Side-chain mutations in a minibinder directed at archaeal RNA polymerase subunit H

The starting design was a helical minibinder of 94 residues, modelled against subunit H of an archaeal DNA-directed RNA polymerase.

Target sequence: MSKQPEHNLVPKHEVLSEEESKKFFESTGLSPDQLPKINSNDAAIKAQKAEAGRVVKITRKSDVDGKSELVYYRVVPE

Starting binder: SSKAERIALEKIALAALKAPKNPKEALKKFFKDVESGGEAADDEATARAIKRLYDRVLRQLDEDERKRKKAAKKVNAKAVIYIAVNRVLDEVES

Here is the predicted structure of the unmutated complex.
């Protein structure tokens, strides 16, 4: 098994549960239309078999300081 | 998209996250530092990208605020900032 370096080319993708996704939209006041999209077949989440409406939290380390974590939110489209 | 644009958006996000309850004021202060040639921008390419993208992020934050449903009792201010910056990043990378 080859070691893969930690960098922004392979960020962590977490598919939120149905309940977590609902709470995300409630806590932001935003609708799914307002989030960037990610296809359930995307290589980064394909194995997780994400249903439509799930929020995907993407975390990568900053290229700027190599320390700060930056978060990206996307939604699996209908 | 260019590396300078991605770095600029990271710097914009980090600046806004320093004051998540008032991100527009934090961004205006950050942009003022960049305009004066301050430390916030590492080089000229990044400074130009910040100047180009800063206003776009402010407009996205305004747009998202106008469209936000009032049902939320406690707003997740950091997520709102990330979402706005994510939208602009997708535009420059598409």
């Amino acid at each position: 098994m080859s070691k893969q370096p930690e960098h922004n080319l392979v960020p962590k993708h977490e598919v939120l549960s149905e309940e977590e996704s609902k709470k995300f939209f409630e806590s932001t006041g935003l609708s799914p239309d307002q989030l960037p999209k990610i296809n359930s077949n995307d290589a980064a989440i394909k194995a997780q078999k994400a249903e439509a409406g799930r929020v995907v939290k993407i975390t990568r380390k900053s290229d700027v300081d190599g320390k700060s974590e930056l978060v990206y939110y996307r939604v699996v489209p209908e | 998209s260019s590396k300078a644009e991605r770095i600029a958006l990271e710097k914009i996000a980090l600046a806004a996250l320093k004051a998540p309850k008032n991100p527009k004021e934090a961004l205006k202060k950050f942009f003022k530092d960049v305009e004066s040639g301050g430390e916030a921008a590492d080089d000229e390419a990044t400074a130009r990208a910040i100047k180009r993208l800063y206003d776009r992020v402010l407009r996205q934050l305004d747009e998202d605020e106008r469209k936000r449903k009032k049902a939320a009792k406690k707003v997740n201010a950091k997520a709102v900032i990330y979402i706005a910056v994510n939208r602009v990043l997708d535009e420059v990378e598409s």

The binder's helix 4 lay across the centre of the site, with Y82 against target L70, V71 and Y73, I83 among target F24, L30, L35 and Y73, and D90 in a salt bridge with target R74. On one flank, helix 1 presented R6, E10 and K11 to the target loop spanning S62 to V64. On the other, binder loop residues R68, K69 and N76 hydrogen-bonded to the target backbone from S27 to G29.

All structures were models, and every effect on binding was computed from them rather than measured. Each candidate was derived from and compared with the template, the best design up to that point.

1. D64E and R68Y together sharply decreased predicted affinity. In the template, binder D64 had only grazed target L30 and Q34, whereas R68 had hydrogen-bonded to the backbone of target T28. The candidate could not be placed reliably, so neither mutation could be singled out.

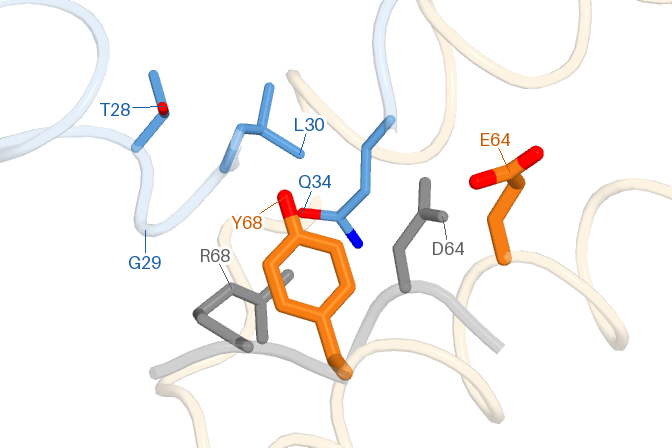
R68Y and D64E near target T28, G29, L30 and Q34, with old side chains in gray, new ones in orange and target residues in blue. Only one of the repeated predictions is pictured each time, with dashes for its possible hydrogen bonds; the discussion ignores those that don't recur across predictions.

2. The candidate carrying R6Q and D90S came out far behind in the prediction. Neutral side chains replaced the partners of target D63 and R74. Losing both salt bridges was a plausible cause, although no dependable binding arrangement emerged to support this.

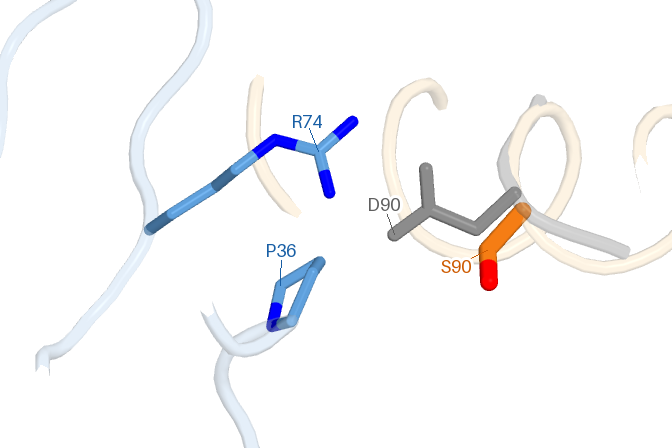
D90S beside target P36 and R74, with the candidate laid onto the template's pose.

3. E10D with D90P was predicted to be damaging. Binder E10 had hydrogen-bonded to target S62 and the backbone of D63 and V64. The shorter aspartate kept only the D63 bond, but found target R60 and Y72. Proline gave up the salt bridge to target R74 and may also have distorted helix 4.

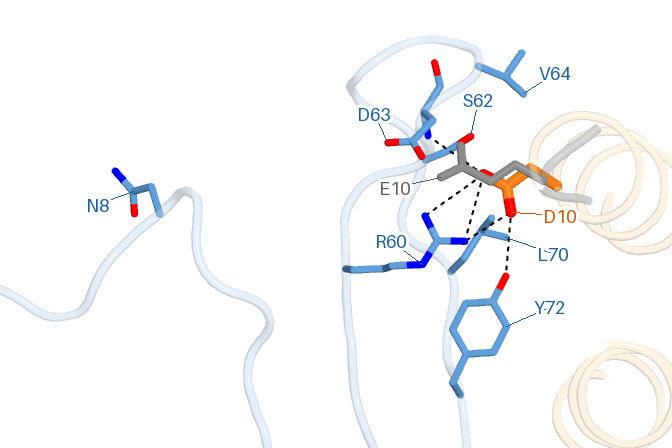
E10D among target R60, S62, D63, V64, L70 and Y72.

4. Predicted binding was reduced by L14K and Y82S. Both original side chains had covered target L70, and neither replacement did. The lysine formed a salt bridge with target D65 and the serine a hydrogen bond to the backbone of target V71, but these apparently failed to repay the lost hydrophobic contact.

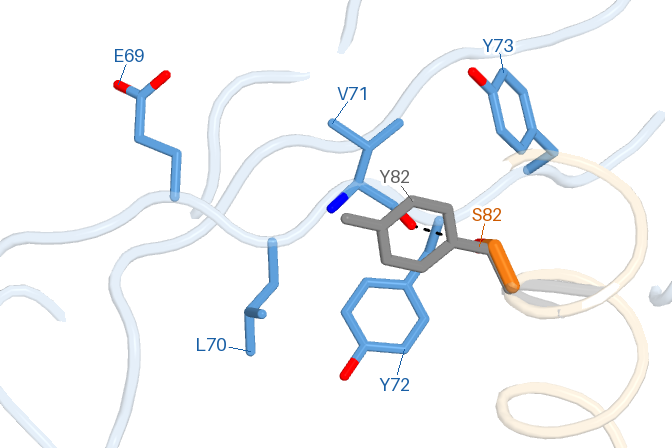
Y82S against the target strand from E69 to Y73.

5. R68K alone was inferior by the score. Lysine preserved the charge and the contact with target G29, but neither touched target T28 nor bonded to its backbone. Arginine's longer reach and broad guanidinium group probably fitted this helix end better.

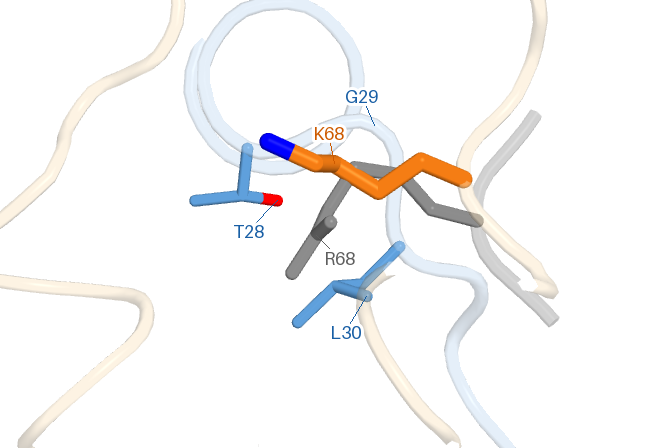
R68K beside target T28, G29 and L30.

6. With R68M, predicted affinity decreased steeply. Methionine rested on target T28 but could not donate a hydrogen bond, and it lost target G29. Binder N76 also left target S27, and the salt bridge from binder R6 to target D63 disappeared, suggesting a disturbance across the interface.

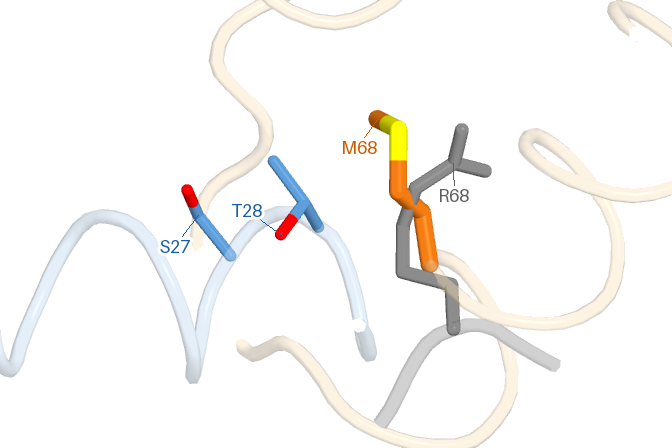
R68M near target S27 and T28, with the old binder laid onto the new pose.

7. K74R combined with D90F was far inferior by the score. Binder position 74 only brushed target S27 with either side chain. Phenylalanine retained contact with target P36 but could not pair with target R74. That missing salt bridge was the likelier cause, though the mutations were not separated.

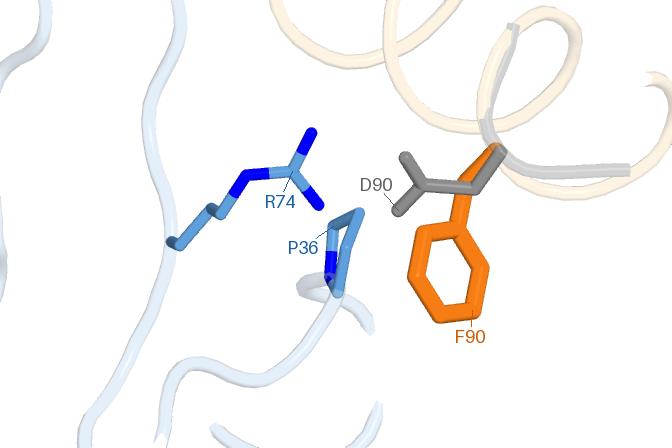
D90F next to target P36 and R74.

8. The E10F and D64N candidate came out behind in the prediction. Phenylalanine kept contact with target L70 but abandoned the hydrogen bonds to the target's S62 to V64 loop, which seemed to need a polar partner. Asparagine, like the aspartate before it, scarcely reached the target.

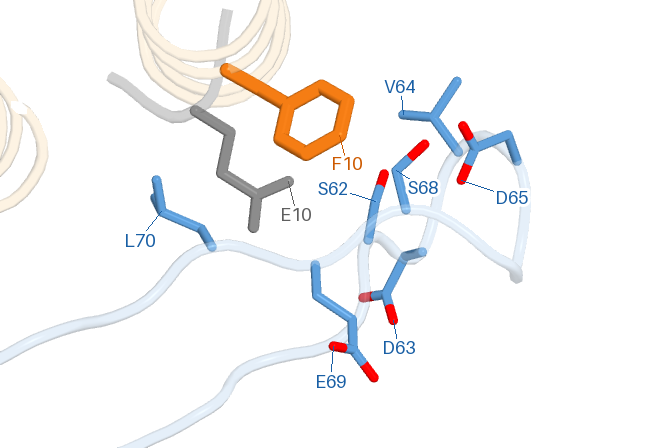
E10F facing target S62, D63, V64 and L70.

9. N76K and N86V were predicted to be severely damaging. Binder N76 had nestled against target S27 with a hydrogen bond between their backbones, while lysine made only glancing contact. Valine kept target Y72 and added P36, but binder R68 and V80 lost interactions with target T28, suggesting that this flank had loosened.

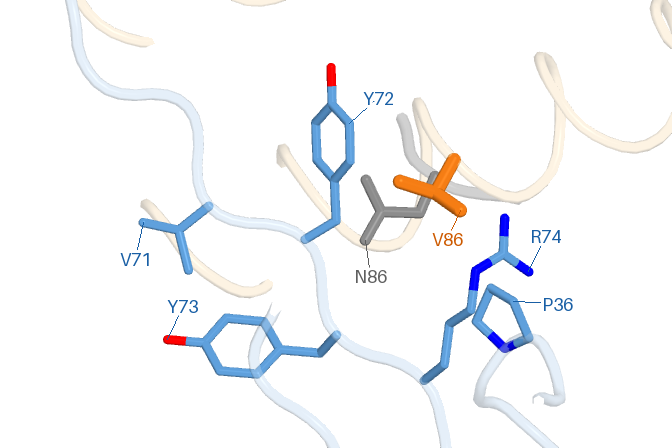
N86V beside target P36 and Y72.

10. Predicted affinity decreased with E10A and I83L. Alanine could not reproduce the glutamate's hydrogen bonds and hardly reached the target loop. Leucine remained among target F24, L30 and L35 but exchanged Y73 for T28. Either the lost polar contacts or the altered fit could have been responsible.

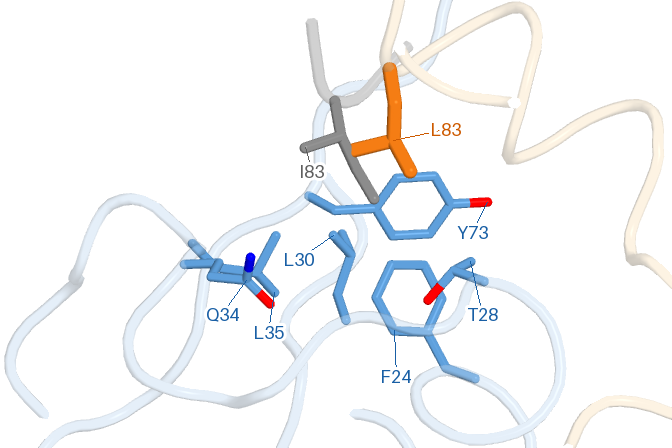
I83L among target F24, T28, L30, L35 and Y73.

11. D64L improved predicted binding and was carried into the template. Where aspartate had skimmed target L30 and Q34, leucine settled against both, probably giving L30 a more suitable nonpolar neighbour. The gain came even though binder I83 lost target L30 and binder R68 lost its bond to target T28, so that bond alone could not explain the preference for arginine.

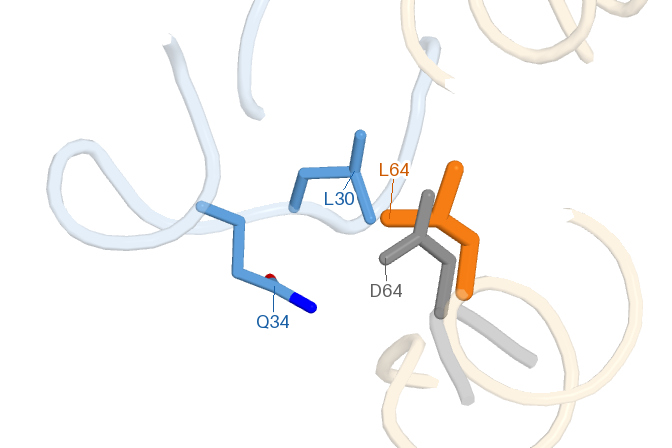
D64L beside target L30 and Q34.

12. E10K together with N76H fell far behind in the prediction. In the new template, binder E10 also formed a salt bridge with target R60, which a lysine would be expected to repel, and binder N76 lay against target S27 and T28. The candidate's placement was too uncertain to confirm either loss.

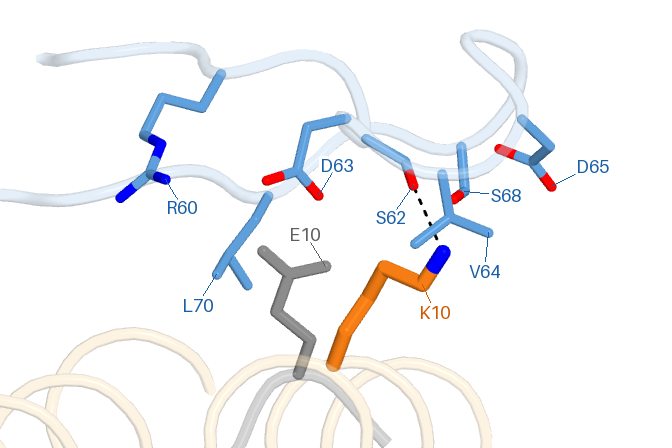
E10K near target R60, S62, D63, V64 and L70.

13. Predicted binding was greatly reduced by A79T and I83P. Both original residues had contacted target F24 and Y73. Threonine may have crowded this patch, and proline would be expected to disrupt helix 4, but no trustworthy complex was obtained.

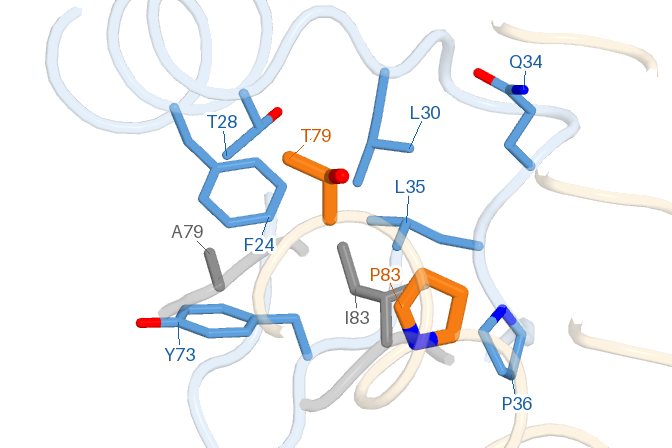
I83P and A79T facing target F24, L35 and Y73.

14. On its own, I83M decreased predicted affinity. Methionine retained target F24, L35 and Y73 and added L30, yet binder R68 and K69 lost target G29. The longer, flexible side chain may have seated the binder differently from compact isoleucine.

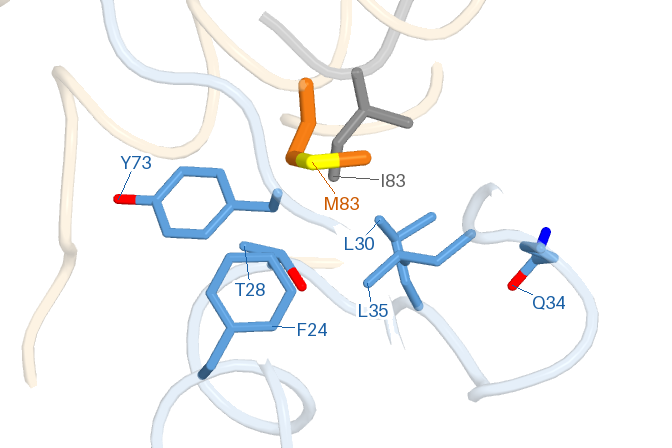
I83M among target F24, L30, L35 and Y73.

15. I7L and K11Y were jointly predicted to be advantageous, and both entered the template. Isoleucine had been at the margin of target V64, whereas leucine lay against D63 and V64. Tyrosine maintained the lysine's contact with target V64, and binder R68 regained its bond to target T28. Better nonpolar cover of the valine was a reasonable explanation, though neither mutation was tested alone.

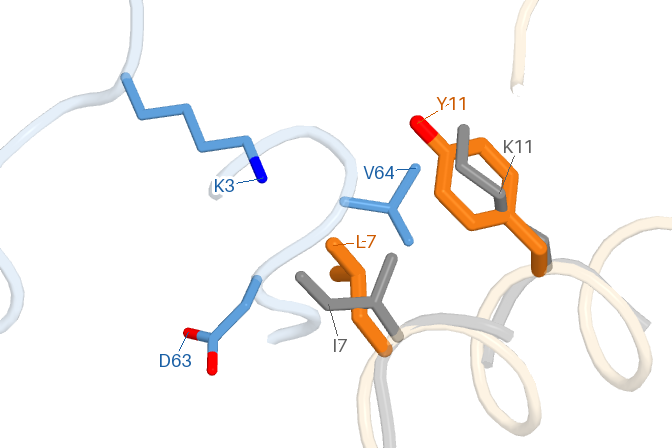
I7L and K11Y near target D63 and V64.

16. K69R left predicted binding essentially unchanged and was not retained. The backbone hydrogen bond to target G29 vanished, and the arginine found no lasting partner, while binder D90 gained a hydrogen bond to target Y72. These changes may have offset each other.

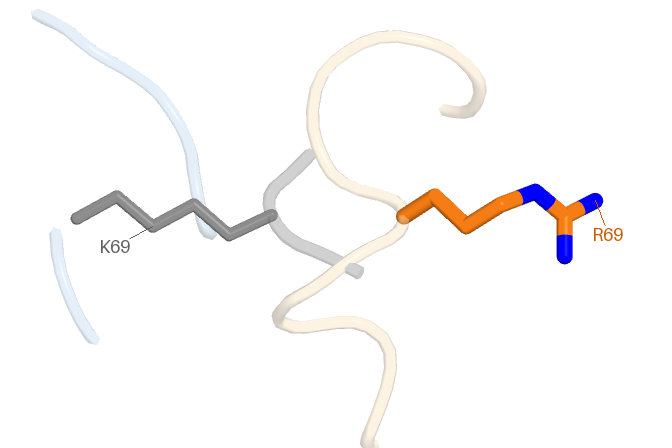
K69R, with the old binder laid onto the new pose and no target residue close enough to be drawn.

17. N22R with Y82M was superior by the score and became the template. Binder position 22 made no steady target contact before or after. Methionine kept target L70 and V71 and exchanged Y73 for Y72, perhaps conforming better to the strand. Several neighbouring contacts were lost, however, so the contacts did not fully explain the gain, and a contribution from R22 remained possible.

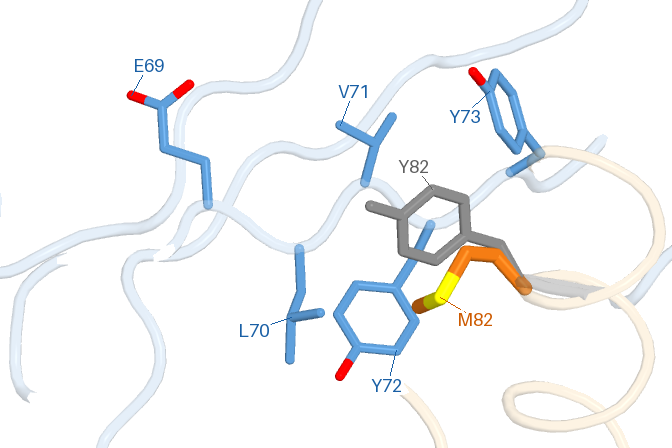
Y82M against target L70, V71, Y72 and Y73.

18. R68M and K70L were predicted to be strongly damaging. Binder position 70 stayed clear of the target. Methionine touched target T28 but gave up the arginine's hydrogen bond and its contacts with G29 and L30, while binder K69 and N76 lost their hydrogen bonds nearby. This resembled the effect of R68M alone.

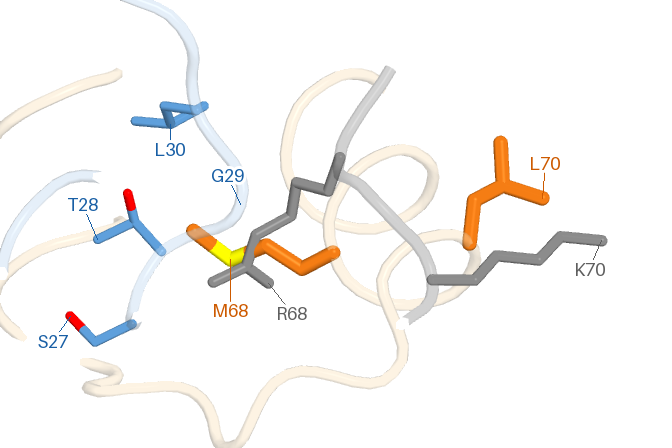
R68M and K70L near the target segment from S27 to L30.

The best design overall was candidate 17, which carried I7L, K11Y, N22R, D64L and Y82M. It came out far ahead of the starting design in the prediction, and its interface was modelled with confidence.

Final binder: SSKAERLALEYIALAALKAPKRPKEALKKFFKDVESGGEAADDEATARAIKRLYDRVLRQLDELERKRKKAAKKVNAKAVIMIAVNRVLDEVES

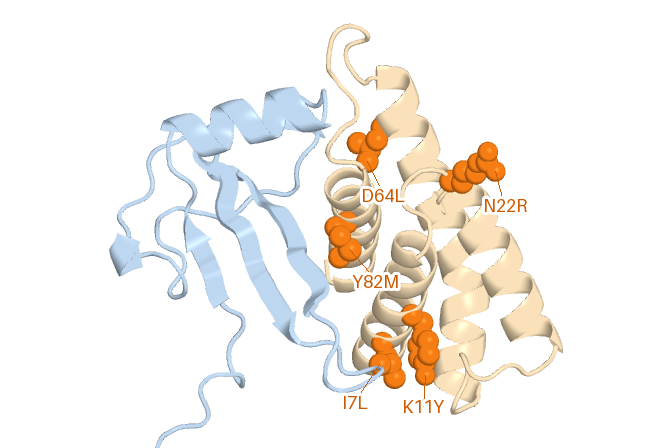
The final complex, with the target in pale blue, the binder in pale orange and side chains that differ from the start as orange spheres.

The predictions favored a nonpolar centre on helix 4: A79 and I83 against target F24, and methionine at binder position 82 along target L70 to Y72. They also favored leucine at binder position 64 beside target L30, the pair L7 and Y11 over target V64, and retention of L14 against target L70. Around these patches, the preferred polar residues were R68 and N76 at the target's S27 to G29 segment, E10 at target R60, S62 and D63, and D90 opposite target R74.

The evidence was most direct for binder L64, R68 and I83, since the other preferences rested on paired mutations or modelled contacts. On that basis, the predictions argued against replacing binder R68, even with lysine, lengthening I83 to methionine, altering the acids at positions 10 and 90, placing proline in helix 4, or trading the hydrophobic cover of target L70 for polar contacts.